# Editing a minibinder against a bacterial AsnC family transcriptional regulator

Target sequence: MAKASGKAAEQDTSWTFLTNHSHVLLCLAQDPEARMRDVAERVGITERAVQRIVSELEAAGYLVRSREGRRNRYEVKGDLPLRHPVEGHRNLDALIKLILGSKAKPSH

Starting binder sequence (85 residues): MSKEDIKLLEEILELMKNGGIYSPEFLKAFEKFIDALKSGEIEAEKYLEELEEEFEENKEKFSEDAEDLAEETLELIKEMLKRAQ

The site on the target is rich in arginine. Its helices present M36, R37, E47, R48, Q51 and R52, its strands carry R65, R67, R71 and N72, and its loops supply R35 and R70. In the starting complex, hydrophobic residues of binder helix 1 rest against target R48, while acidic residues of helix 4 pair with target R35, R37, R70 and R71.

All structures and binding changes here are computed predictions, not measurements. Each mutant is compared with the parent sequence, the best design up to that point.

## L69→W

The binder bearing L69→W is predicted to underperform the parent sequence. L69, in helix 4, packs against target R48 and Q51, whereas the mutant cannot be placed reliably on the target. The indole may be too bulky for the space leucine fills.

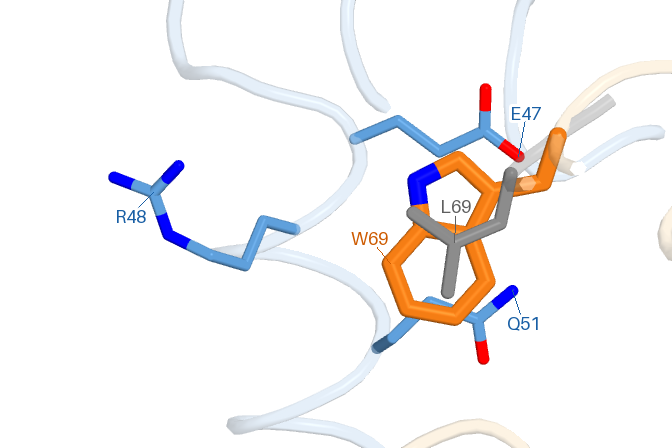
L69→W beside target E47, R48 and Q51, with the old side chain gray, the new one orange and target residues blue. Dashes in these pictures mark polar contacts in a single prediction; some don't hold up in repeat predictions, and the text doesn't count them.

## G19→K

In the model, G19→K seems unfavorable to binding. G19, in helix 1, only grazes target R65, and with lysine the binding mode becomes uncertain. A positive charge next to that arginine is a plausible cause.

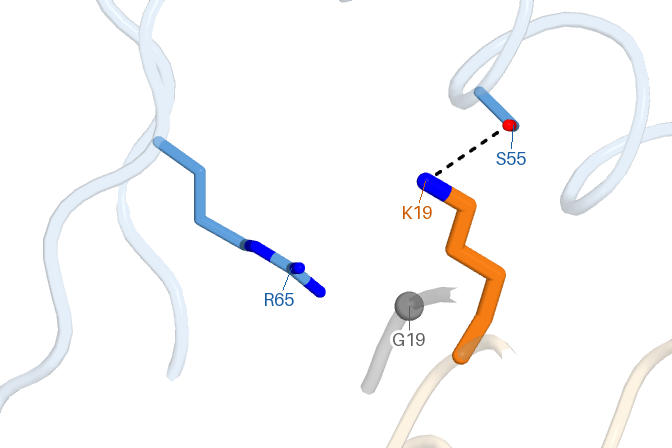
G19→K with target S55 and R65.

## I21→R/D68→L

Consider I21→R/D68→L, which greatly worsens predicted binding. Binder loop residue I21 lies against target R67, and D68 in helix 4 forms salt bridges with target R35 and R37. No dependable complex emerges for the mutant. Both edits make the binder more positive against a basic surface, but their effects cannot be separated.

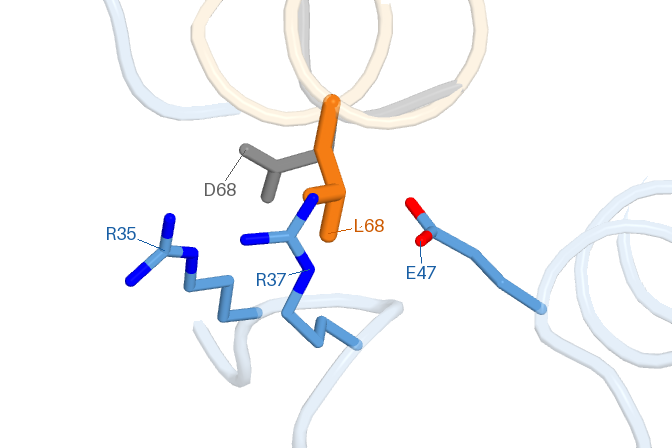
D68→L, overlaid on the earlier design's pose, with target R35, R37 and E47.

## D65→N

The D65→N mutant is expected to bind far less tightly than the parent sequence. D65, in helix 4, packs against target M36, hydrogen bonds to that residue's backbone and pairs with target R71, while its own backbone bonds to target Q51. Asparagine leaves the docking unresolved despite its similar shape, which suggests that the charge matters.

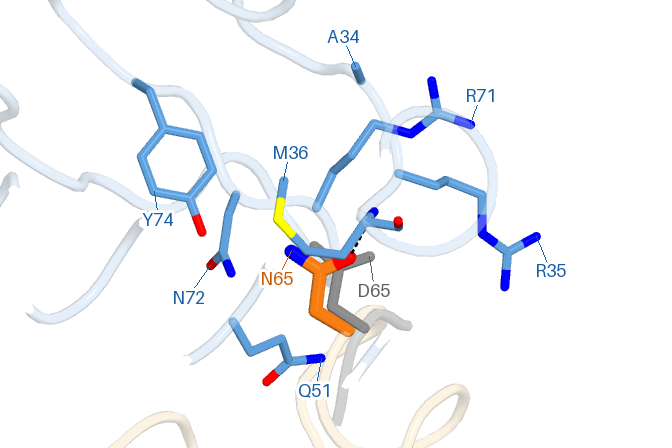
D65→N among target residues including M36, Q51, R71 and N72.

## L15→F

The binder bearing L15→F falls short of the parent sequence in the prediction. L15, in helix 1, nestles against target R48, Q51 and R52, but the mutant finds no convincing fit. A rigid ring may sit poorly among these long side chains.

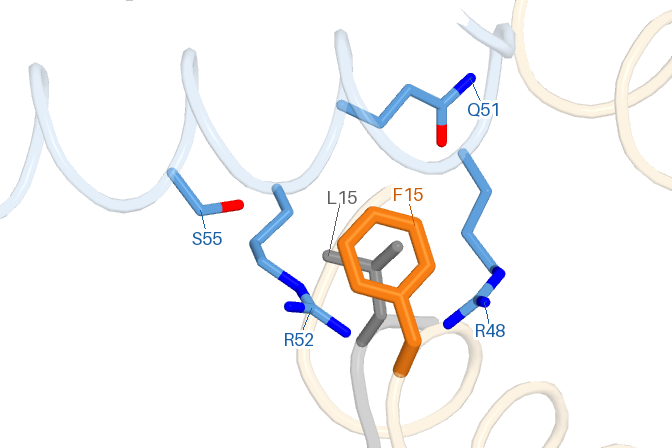
L15→F with target R48, Q51, R52 and S55.

## E64→R

It seems that E64→R is highly unfavorable to modelled binding. E64, in helix 4, shares a backbone-to-backbone hydrogen bond with target R70 and a salt bridge with target R71, packing against both. Reversing the charge probably turns attraction into repulsion, and the mutant's placement becomes unreliable.

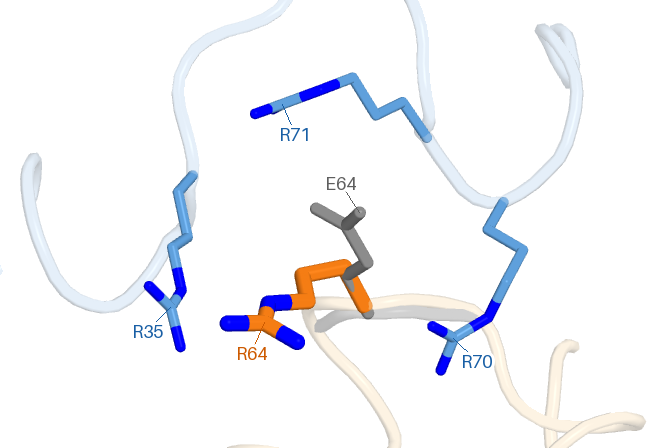
E64→R with target R35, R70 and R71.

## L15→I/D65→I

Consider L15→I/D65→I, which sharply weakens computed binding. It reshapes the binder side chain facing target R48, Q51 and R52 and removes the carboxylate that engages target M36 and R71. The model settles on no clear arrangement. Given D65→N, losing the aspartate could be enough, though neither edit is tested alone.

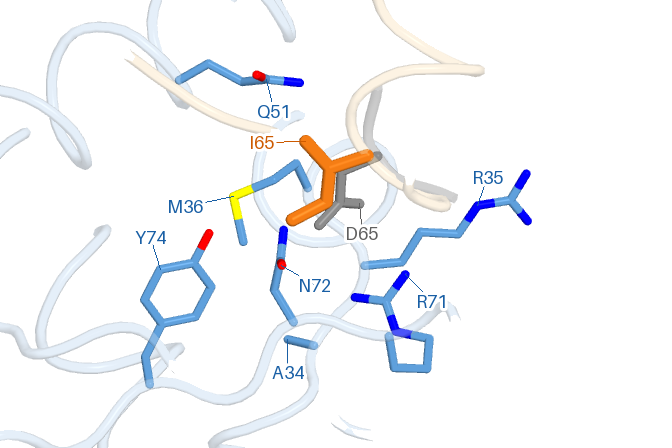
D65→I, overlaid on the earlier design's pose, with target residues including M36, Q51 and R71.

## F62→W

The F62→W mutant is predicted to bind more tightly than the parent sequence. This binder loop position keeps its backbone hydrogen bond to target R70 and adds one to target R67. Binder S63 also replaces I21 in packing against R67. Since tryptophan makes its bonds through the backbone, it may act by adjusting how the loop sits. The edit is carried forward.

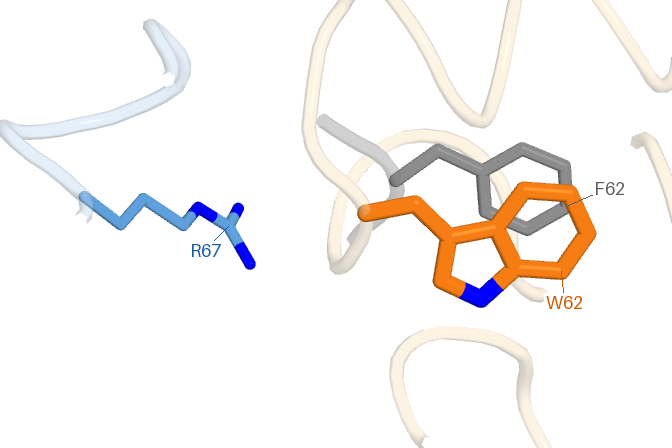
F62→W with target R67.

## I21→E

The binder bearing I21→E outperforms the parent sequence in the model. Isoleucine now only brushes target R65, whereas glutamate packs against it, forms a salt bridge with it and hydrogen bonds to target N72. An acid appears to suit these polar strands well enough to offset losing the links from binder D65 to target N72 and from binder E71 to target R37. The edit joins F62→W in the parent sequence.

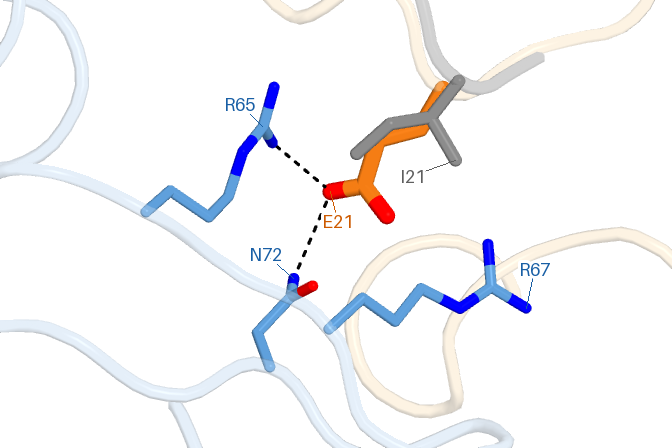
I21→E with target R65, R67 and N72.

## K59→D

It seems that K59→D is very unfavorable to predicted binding. K59, in helix 3, bonds through its backbone to target R70, which aspartate scarcely reaches. Binder L15, G19 and E21 also lose contacts with target R52 or R65, while helix 4 gains some polar ones. The binder may shift as a whole, though the contacts do not clearly explain so large a drop.

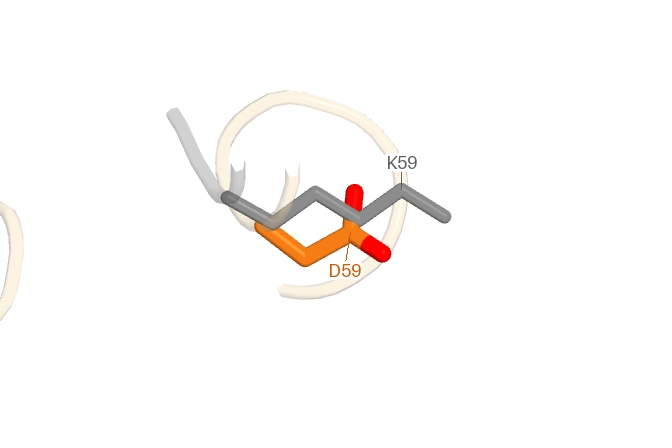
K59→D, with no target residue near enough to draw.

## E72→R

Consider E72→R, which leaves computed binding about the same. E72, in helix 4, pairs with target R48 but also lies near the like charge of target E47. Arginine makes only glancing contact with E47, so the lost attraction and relieved repulsion may cancel. The parent sequence keeps E72.

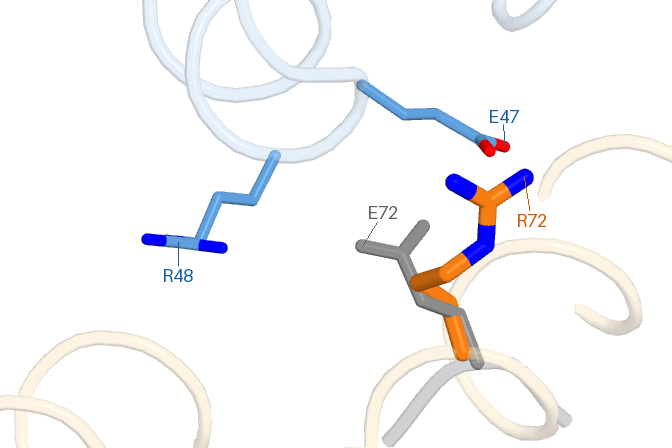
E72→R with target E47 and R48.

## I12→E

The I12→E mutant is expected to bind less tightly than the parent sequence. This helix 1 position still packs against target R48 and gains a salt bridge to it, while binder E64 and D65 pick up target R35. However, binder L8 and D68 lose their packing on target R48 and R37 respectively, and D65 loses its bridge to target R71. The new pairings apparently do not repay those losses.

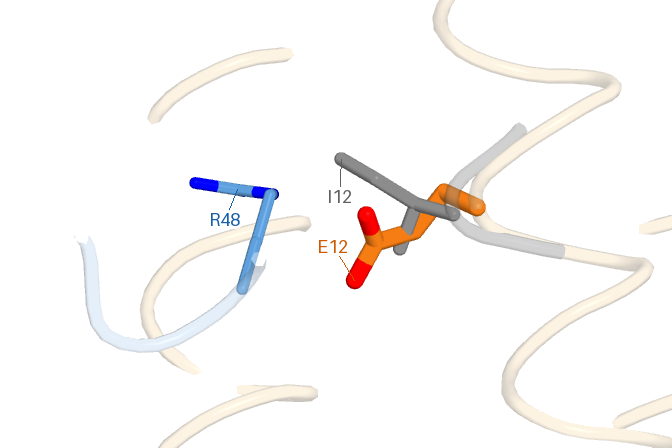
I12→E with target R48.

## D65→F

The binder bearing D65→F is predicted to fall far below the parent sequence. Phenylalanine cannot reproduce aspartate's hydrogen bond to the target M36 backbone or its salt bridge with target R71, and no trustworthy complex results. As with the other replacements here, the missing carboxylate is the likely problem.

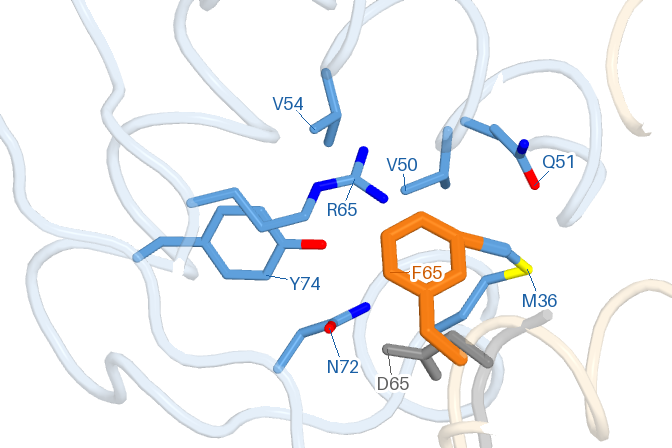
D65→F among target residues including M36, V50, Q51, V54 and Y74.

## E21→D

It seems that E21→D is inconsequential for modelled binding. The shorter acid keeps the salt bridge to target R65 and adds one to target R67, but gives up packing on R65 and the hydrogen bond to target N72. Charge may matter more than reach in this binder loop. E21 stays.

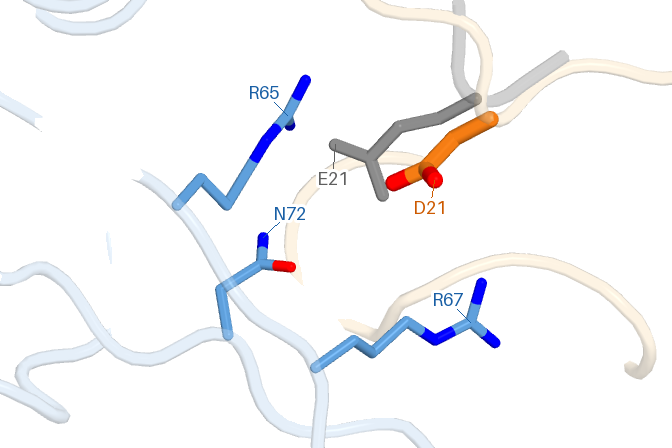
E21→D with target R65, R67 and N72.

## E11→K/E64→Q

Consider E11→K/E64→Q, which worsens predicted binding. In helix 1, E11 has only marginal contact with target R52, and lysine has no lasting partner. Binder Q64 retains the backbone bond to target R70 but no longer packs there, and target R71 loses its salt bridges to binder positions 64 and 65. That points toward E64→Q, although the edit is not isolated.

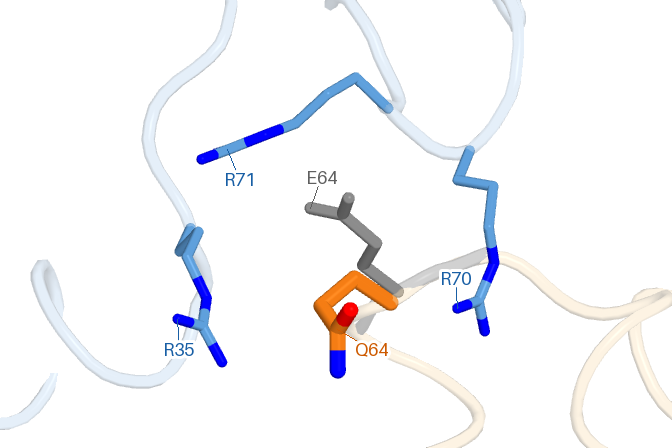
E64→Q with target R35, R70 and R71.

## S63→E

The S63→E mutant forms a weaker computed complex than the parent sequence. In the binder loop, S63 rests on target R67 and hydrogen bonds to target N72. Glutamate packs against both and pairs with target R65, but lacks that hydrogen bond. Binder W62 also loses its backbone bond to R67, and binder E21 trades packing on R65 for a bridge to R67. The longer side chain may crowd its neighbors.

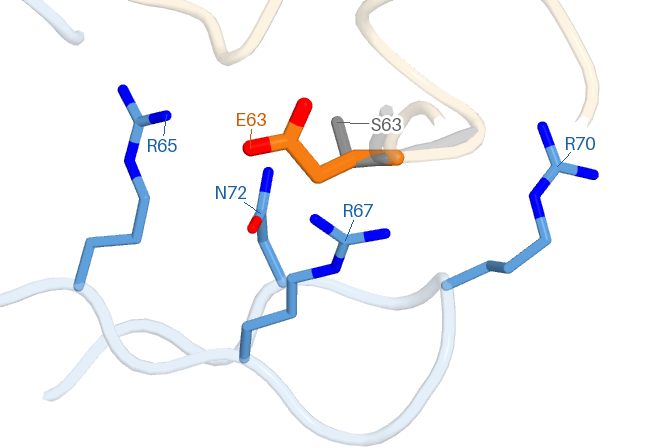
S63→E with target R65, R67, R70 and N72.

## D35→N

The binder bearing D35→N is predicted to perform like the parent sequence. Neither residue at this helix 2 position keeps contact with the target, which probably explains the indifference. The edit is not kept.

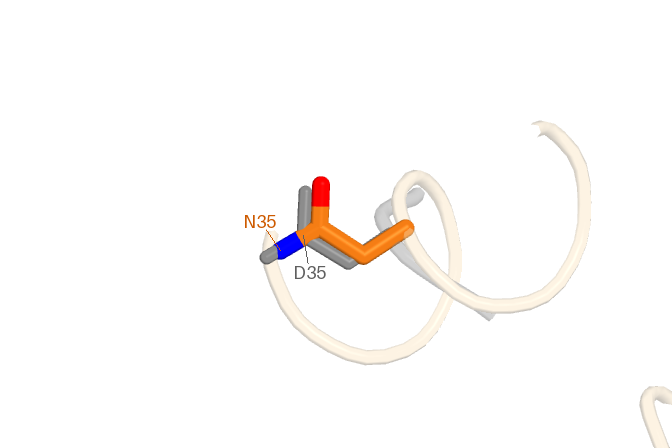
D35→N, with no target residue close enough to show.

## N18→K/G19→Q

It seems that N18→K/G19→Q is favorable to predicted binding. In helix 1, position 18 just skims target S55 before and after. Binder Q19 preserves glycine's backbone bond to target R65 and adds a hydrogen bond to target Q51, without the positive charge of the earlier K19. That bond is a plausible source of the gain, but neither edit is tested alone. Both are carried forward.

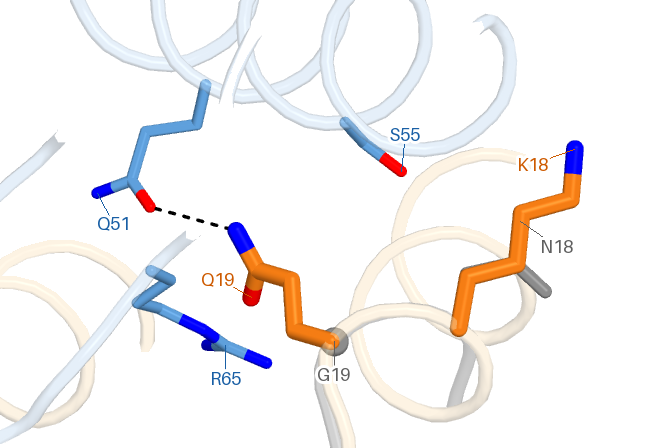
N18→K/G19→Q with target Q51, S55 and R65.

## The resulting design

The best design overall is N18→K/G19→Q/I21→E/F62→W. It is predicted to bind far better than the starting binder, and its interface is modelled with confidence.

Final binder sequence: MSKEDIKLLEEILELMKKQGEYSPEFLKAFEKFIDALKSGEIEAEKYLEELEEEFEENKEKWSEDAEDLAEETLELIKEMLKRAQ

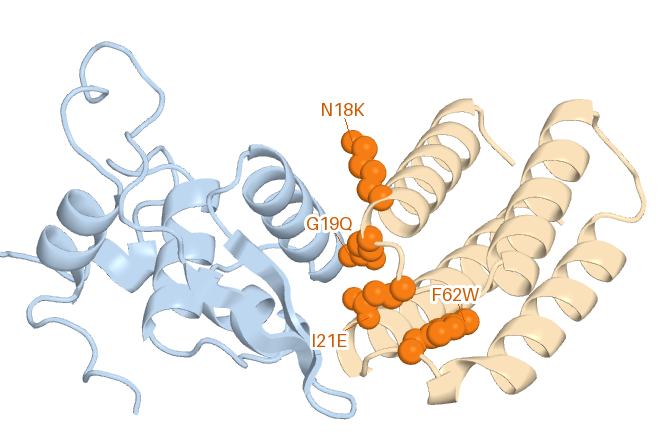
The whole final complex, with the target pale blue, the binder pale orange and side chains that differ from the start as orange spheres.

## What this target wants from a binder

The predictions favor well-placed acids facing the target's arginines. Binder D65 is the clearest case, since even asparagine substitutes very poorly. E64 and probably D68 support it in helix 4, and either glutamate or aspartate at binder position 21 suits target R65.

Beside these charges, the models favor aliphatic side chains at binder I12, L15 and L69, against the target helix bearing R48, Q51 and R52. Along the target's strands and R70 loop, they prefer binder K59 and W62, which bond through their backbones, and a small polar S63. Binder Q19, introduced together with K18, offers a neutral hydrogen bond to target Q51.

The predictions disfavor aromatic bulk at binder positions 15, 65 and 69 and positive charge at 19 or 64. They also argue against adding acids indiscriminately: at positions 12, 59 and 63, new salt bridges arrive at the expense of existing contacts, and predicted binding falls.